Designing a minibinder for a cupin domain

The target is a cupin type-1 domain-containing protein, from a family built on a β-barrel fold. The site is a β-sheet face and the N-terminal strand along its edge. The binder, a 94-residue miniprotein, starts with its first strand paired to that edge and its own sheet and helix covering the face.

Target sequence: MFSAALVTVQPGAMRELHWHTTSDEWNFFLQGSARMTIFKAPSSSRTFDYTAGDVGYIEAAECHYIENTGTEDVIFLEVLQAPKFSDISVSQWLALTPRQVVKDTLHLPDSVLDKLPRDKTLIKPGNKNMTAIADGAGESSTAAAGAGKA

Starting binder: RRFIVVNDDGDLVRVTAYRERDDDGRRRYRIIFLFRADDDDDSRRVIRRQGEFSDDIRRAIRERGLDYNVDLYPRRFRDDDGRIMVRAELILER

Modelled complex:
């Protein structure tokens, strides 16, 4: 089973840091200018710039974001090998973890940690237009992989 | 609100994708979905669902004002083990 979404990220916005637990992801960039960093085990990250005509590929469990770096909407087709879109966002992961564990991990004050959203918000900041997901839960989608350039 | 098209018919085996240029130098995407099907009736249902999926993608692209053509080329075949397979090739071309 697989799913697809057409994702819009407005100028000044980003698809937040997140990952998908079980599926690889393809992104087919159709409009705009985007930047993505993919964190790859065991200890590397790669940052790539994308425009229309570029392909991103993200292996399952690789954490990433997609940032609009231009002046027009970024629009991409996202394809997942999963029956539905689901992801774990970094902000949600931290907000739902016992506070002292987060503090011991990050050494951040409560005033910063209190701002972490407990509800999913797929596009940040600006909080606009997750236009291709209709699942009732506000699930996310994304991909990256400079290595996915075919 | 936009919707996700969930393709839950048949066993999806693989998704592969290529960025290409056609004979005129135009950029296009070729996205290949490979499915296993249980029998001939199942394979026809898988093909129908891919048609619906491509129609939904085309509509979503048009609603956003993008100038991409969306085409689907399904094909049935048998693999080395004799299983019925469906290869659905989705083309997005500007």
């Amino acid at each position: 089973m697989f799913s697809a979404a057409l994702v819009t990220v407005q100028p000044g916005a980003m698809r937040e840091l997140h990952w998908h637990t079980t599926s690889d992801e393809w992104n087919f960039f159709l409009q705009g200018s985007a930047r993505m960093t993919i964190f790859k085990a065991p200890s590397s990250s790669r940052t790539f710039d994308y425009t229309a005509g570029d392909v991103g590929y993200i292996e399952a469990a690789e954490c990433h974001y997609i940032e609009n770096t231009g002046t027009e909407d970024v629009i991409f087709l996202e394809v997942l090998q999963a029956p539905k879109f689901s992801d774990i966002s970094v902000s949600q992961w931290l907000a739902l973890t016992p506070r002292q564990v987060v503090k011991d991990t990050l050494h951040l004050p409560d005033s910063v940690l209190d701002k972490l959203p407990r509800d999913k918000t797929l596009i940040k900041p600006g909080n606009k237009n997750m236009t291709a997901i209709a699942d009732g839960a506000g699930e996310s989608s994304t991909a990256a992989a400079g290595a996915g350039k075919a | 609100r936009r919707f996700i098209v969930v393709n839950d018919d048949g066993d999806l085996v693989r998704v592969t994708a290529y960025r290409e240029r056609d004979d005129d130098g135009r950029r296009r995407y070729r996205i290949i979905f490979l499915f296993r099907a249980d029998d001939d009736d199942d394979s026809r249902r898988v093909i129908r669902r891919q048609g619906e999926f491509s129609d939904d993608i085309r509509r979503a692209i048009r609603e956003r004002g993008l100038d991409y053509n969306v085409d689907l080329y399904p094909r049935r075949f048998r693999d080395d083990d004799g299983r019925i397979m469906v290869r659905a090739e989705l083309i997005l071309e500007r």

All structures and binding effects here are computed, and none is measured. Each candidate is compared with the reference, the best design so far.

We begin with I4P+Y29R. Binder Ile4 rests against target Ser3 and Phe85, while binder Tyr29 lies over Phe28 and Leu30 and hydrogen-bonds to the nearby backbone. The candidate scores below the starting design, which remains the reference. Its pose is too uncertain to read. Proline may disrupt the strand, or arginine may suit the nonpolar patch poorly.

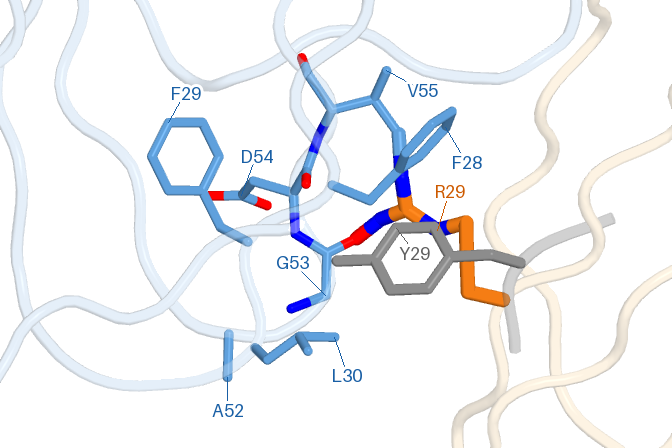
Y29R near target Phe28, Leu30 and Asp54, with the old side chain gray, the new one orange and the target blue. Dashes in these pictures mark polar contacts in a single prediction; the discussion ignores those that don't recur across predictions.

N7Y changes a binder residue that touches target Phe2 and pairs with its backbone. Predicted affinity increases, and this becomes the reference. Tyr7 keeps both interactions, so the contacts do not settle the cause, though tyrosine generally suits a β-strand better than asparagine does.

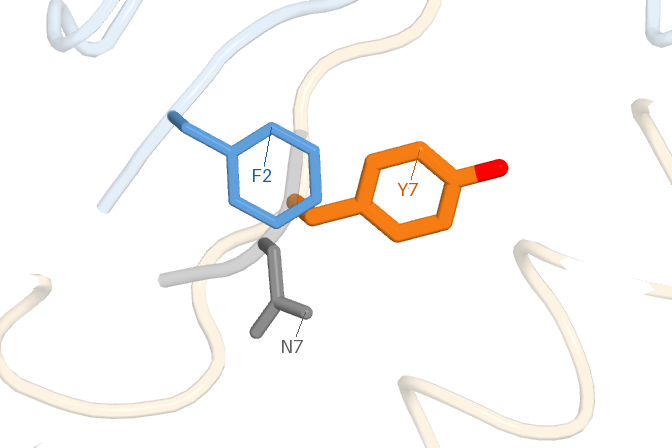
N7Y beside target Phe2.

In R1S+D8P+A17G, binder Arg1 starts out paired with the backbone of target Thr8, Asp8 touches Met1, and Ala17 touches Trp26 and Phe28. The combination is predicted to improve binding and is carried forward. All three new residues only graze the target, but binder Val15 gains a backbone hydrogen bond to Trp26 and contact with Val79. The sheet may seat better, although no single substitution can be credited.

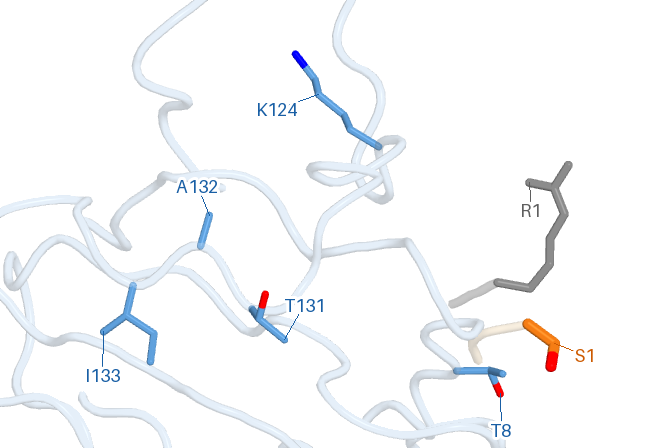
R1S with target Thr8, Lys124 and Thr131 to Ile133.

P8L+F33V+F53L alters binder Pro8, which skims target Met1, and two rings touching target Phe2: Phe33 in the sheet and Phe53 in the helix, which also reaches Ala4. The candidate scores level with the reference and is not kept. Leu8 pairs with the Phe2 backbone, and Val33 and Leu53 still touch that residue. Smaller nonpolar groups appear adequate here, at least in this combination.

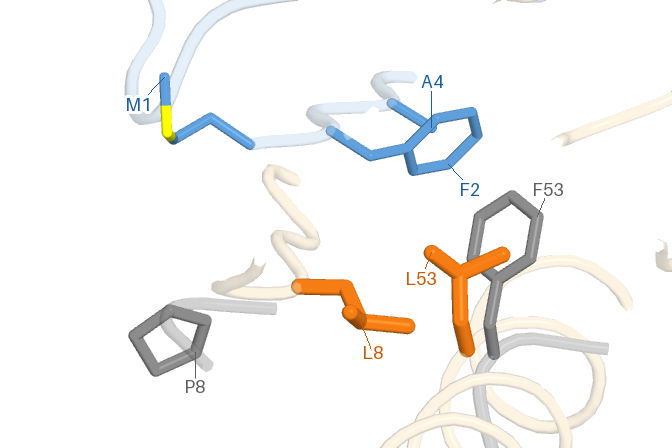
F53L and P8L with target Met1, Phe2 and Ala4.

F3M+L66T replaces binder Phe3, loosely adjacent to target Ala4 through Leu6, and loop residue Leu66, which contacts Leu30, Gln31 and Ile75. Predicted affinity decreases sharply, so the reference stands. Met3 remains marginal, while Thr66 retains only Ile75. A short, polar side chain probably covers this patch less well, though Met3 may contribute.

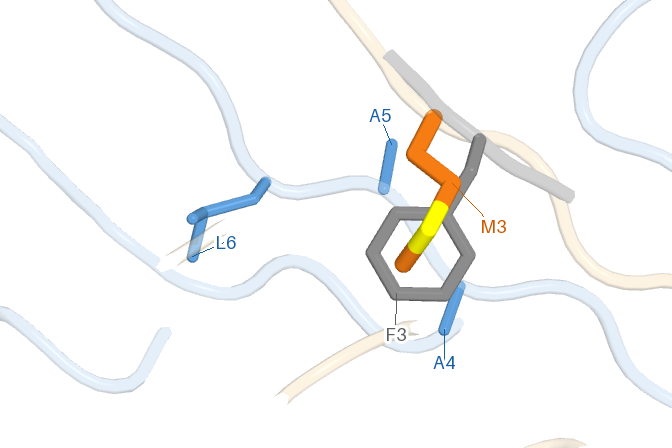
F3M alongside target Ala4, Ala5 and Leu6.

L92I acts on the binder's fifth strand, where leucine hardly reaches target Leu30 and Leu77. Predicted binding is essentially unchanged, and leucine stays. Ile92 is equally distant, so exchanging isomers at this fringe seems to matter little.

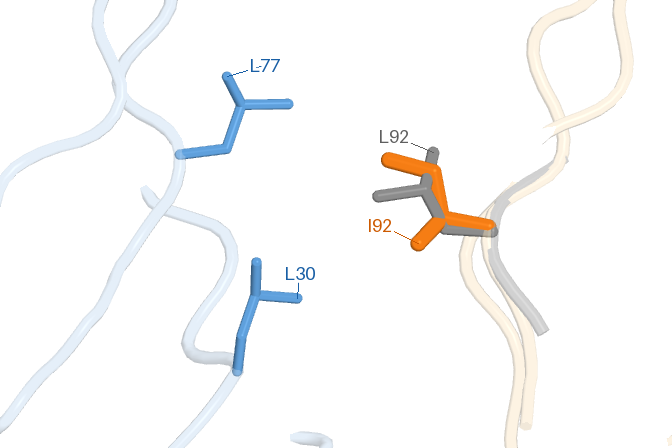
L92I near target Leu30 and Leu77.

Next is F3T+V15L+Y18S. Binder Phe3 has little contact, Val15 meets target Trp26, Val79 and Gln81, and Tyr18 touches Lys149. The result scores about even with the reference, which is retained. Thr3 pairs with the Leu6 backbone, Leu15 keeps Trp26 and Val79 but loses the backbone bond to Trp26, and Ser18 contributes little. Gains and losses may cancel.

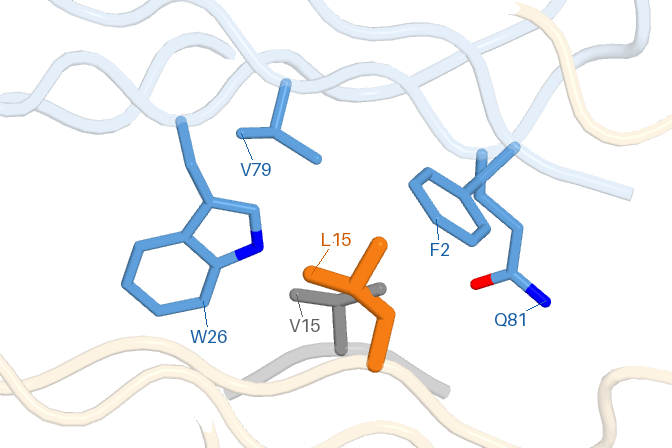
V15L among target Phe2, Trp26, Val79 and Gln81.

In I4L+L12M+Q50D, binder Ile4 lies against target Phe85, Leu12 contacts Met1, Phe2 and Gln81, and Gln50 brushes Phe2. These substitutions are predicted to impair binding severely and are discarded. Leu4 loses Phe85, Met12 loses Met1, and Asp50 makes no lasting contact. Side-chain shape may matter even between similar nonpolar residues, but the new charge could also be responsible.

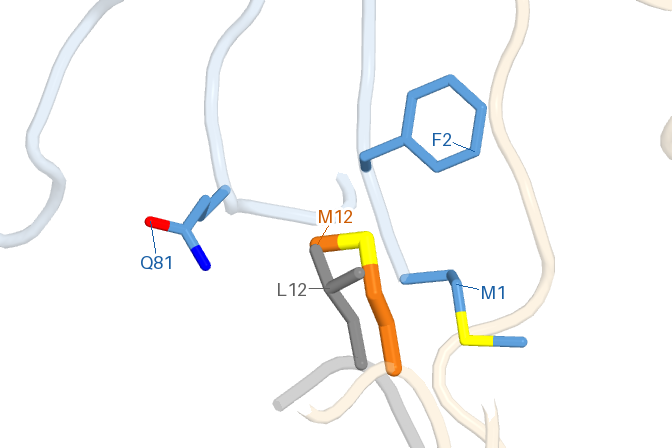
L12M with target Met1, Phe2 and Gln81.

F53P changes only the binder helix residue that covers target Phe2 and Ala4. It scores far below the reference and is dropped. Pro53 has no persistent contact, and the pose shifts. Since leucine was tolerated, the likely problem is the loss of nonpolar reach, together with proline's tendency to distort a helix.

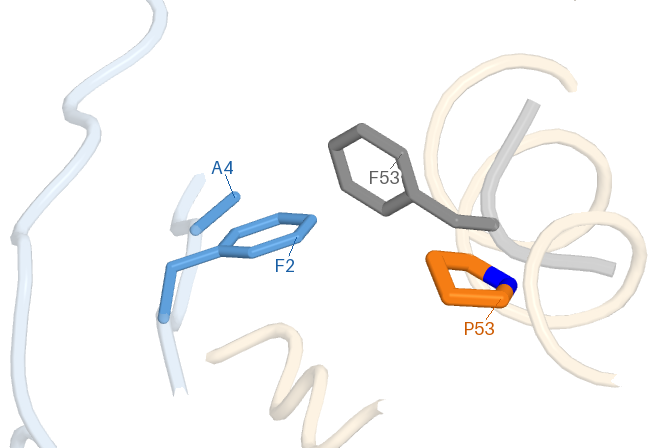
F53P opposite target Phe2 and Ala4.

S1F+Q50V+A60I involves three lightly engaged binder residues: Ser1 near target Leu6 through Thr8, Gln50 near Phe2, and Ala60 near Leu6. Predicted affinity decreases greatly, leaving the reference in place. Yet Phe1 now reaches Val7, Leu122 and Ile123, and Ile60 meets Leu6, while Val50 stays clear of the target. The contacts do not explain this loss; added nonpolar contact is no guarantee of improvement.

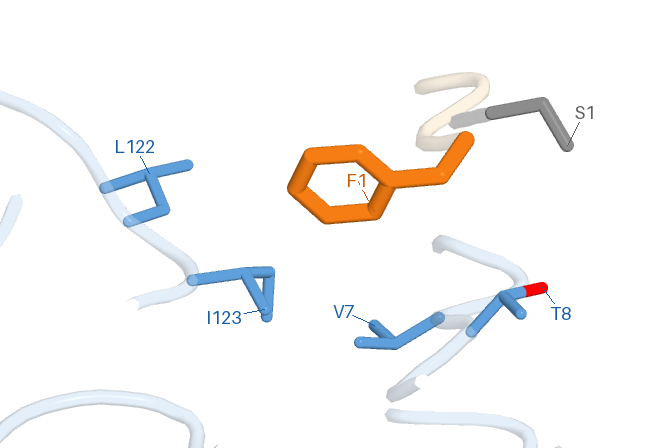
S1F with target Val7, Thr8, Leu122 and Ile123.

V6N+G10L changes binder Val6, just within reach of target Phe2 and Pro83, and Gly10, in a loop skirting Met1. The pair scores above the reference and replaces it. Asn6 hydrogen-bonds to Ser3 and the Phe85 backbone and touches Lys84, while Leu10 forms a backbone bond with Met1. Either or both may help secure this end of the strand pairing.

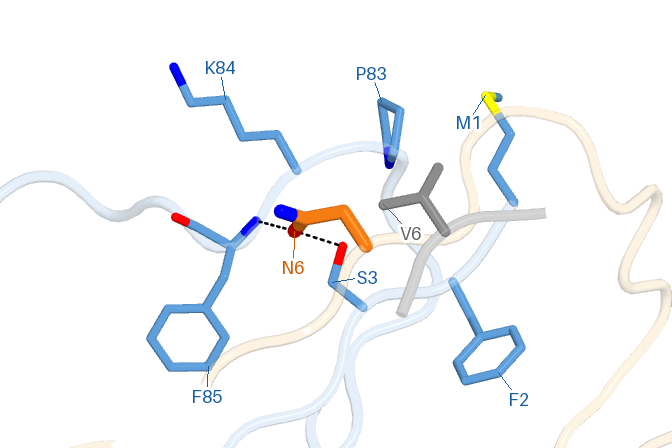
V6N between target Met1 to Ser3 and Pro83 to Phe85.

Consider F3Y+L10K+F35M. Binder Phe3 now touches target Leu6 and pairs with its backbone, Leu10 pairs with Met1, and Phe35 contacts Phe2. The candidate is predicted to impair binding heavily and is set aside. Tyr3 only grazes the edge strand, Lys10 and Met35 disengage, and Asn6 loses its bond to Phe85. The grip around the target's N-terminus apparently loosens, with the blame unresolved.

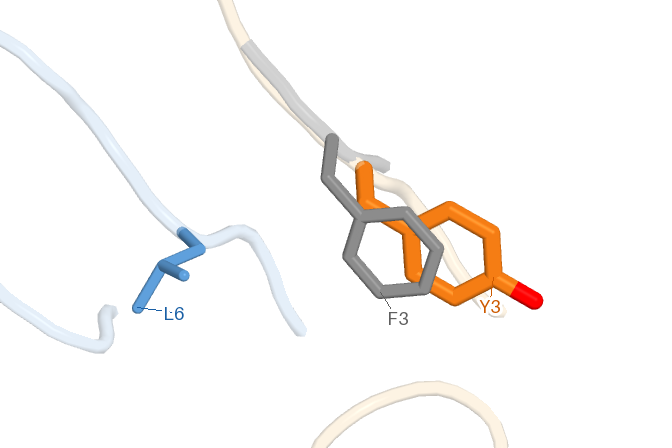
F3Y beside target Leu6.

In R2I+V5W+Y29L, binder Arg2 touches target Leu122, Val5 pairs with and rests against Ala4, and Tyr29 spans Phe28, Leu30 and Gly53 through Val55, with hydrogen bonds to the backbone. Predicted affinity increases, giving a new reference. Ile2 contacts Val7, Phe85 and Leu122, and Trp5 keeps the pairing while extending over Ala5 and Leu6. Leu29 retains only Phe28 and Gly53, but binder Arg27 gains a salt bridge to Asp54. Broader nonpolar coverage of the edge plausibly helps, and the tyrosine's hydrogen bonds prove dispensable in this combination.

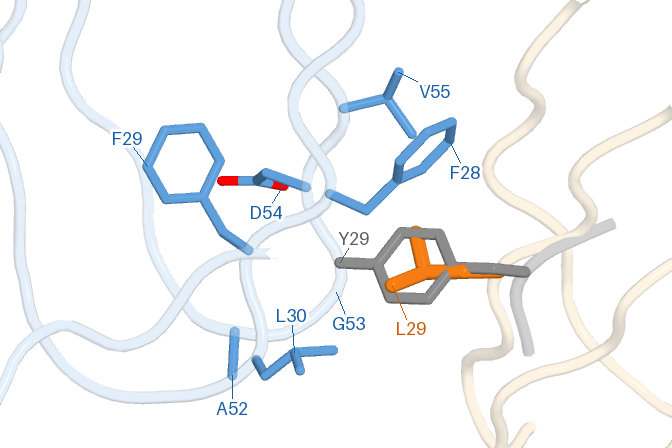
Y29L near target Phe28, Leu30, Gly53 and Asp54.

S1Y+F33I changes binder Ser1, now paired with the backbone of target Thr8, and Phe33, which contacts Phe2. It scores below the reference, so neither substitution is kept. Both interactions survive, while binder Val13 loses a backbone bond to Gln81. The cause is unclear, although this is another loss involving an aromatic residue at position 1.

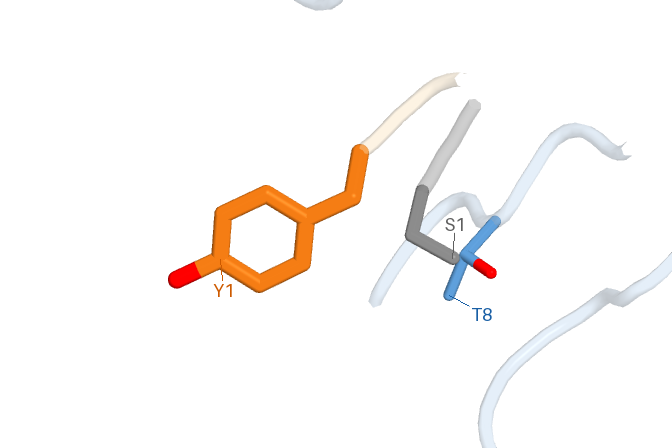
S1Y next to target Thr8.

In F3I+N6A+V15L, binder Phe3 pairs with target Leu6, Asn6 engages Lys84 and Phe85, and Val15 bonds to the Trp26 backbone and touches Val79. Predicted affinity holds steady, and the reference is kept. Ile3 and Leu15 preserve those interactions, with Leu15 also resting against Trp26, whereas Ala6 gives up the asparagine's contacts. Asn6 therefore seems nonessential, unless the other changes compensate.

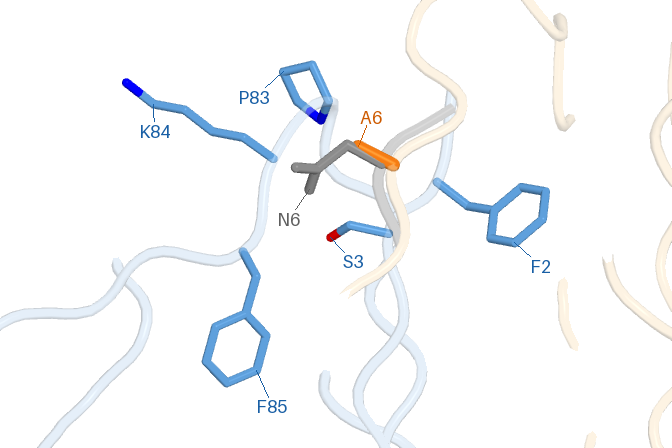
N6A with target Phe2, Ser3 and Pro83 to Phe85.

The best design overall carries R1S+R2I+V5W+V6N+N7Y+D8P+G10L+A17G+Y29L. It scores far above the start, and its interface is modelled with confidence.

Final binder: SIFIWNYPDLDLVRVTGYRERDDDGRRRLRIIFLFRADDDDDSRRVIRRQGEFSDDIRRAIRERGLDYNVDLYPRRFRDDDGRIMVRAELILER

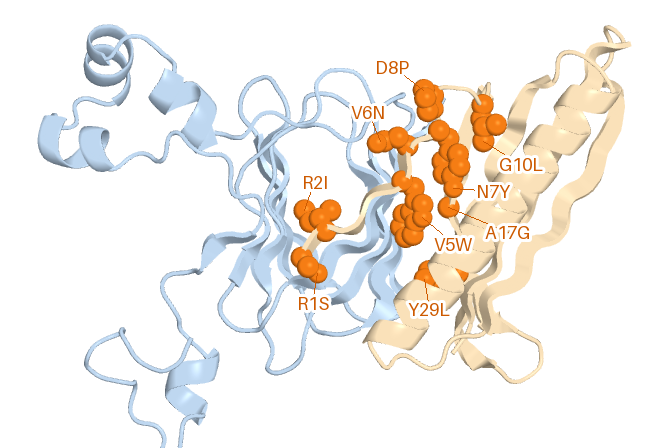
The final complex, with the target pale blue, the binder pale orange and the side chains that differ from the start as orange spheres.

For this target, the predictions favor an unbroken strand pairing, with binder positions 1, 3, 5 and 7 bonded to the backbone of target Thr8, Leu6, Ala4 and Phe2. Along that strand they favor Ile2 and Ile4 against target Phe85, Trp5 over Ala4 through Leu6, and Tyr7 beside Phe2, the one substitution that improves predicted binding by itself. Positions 3 and 6 allow some variety.

Target Phe2 is best surrounded by nonpolar side chains at binder positions 12, 33, 35 and 53. Across the sheet face, the favored arrangement puts aliphatic residues at 15 against Val79, at 29 and 31 against Phe28, at 61 against Leu30 and at 66 against Ile75. Binder Arg19 and Arg27 supply positive charge opposite Asp54.

The clearest thing to avoid is proline at binder position 53. On weaker evidence from combined substitutions, the predictions also disfavor replacing Ile4, Phe35 or Gln50, placing an aromatic residue at 1, and putting lysine at 10, arginine at 29 or threonine at 66.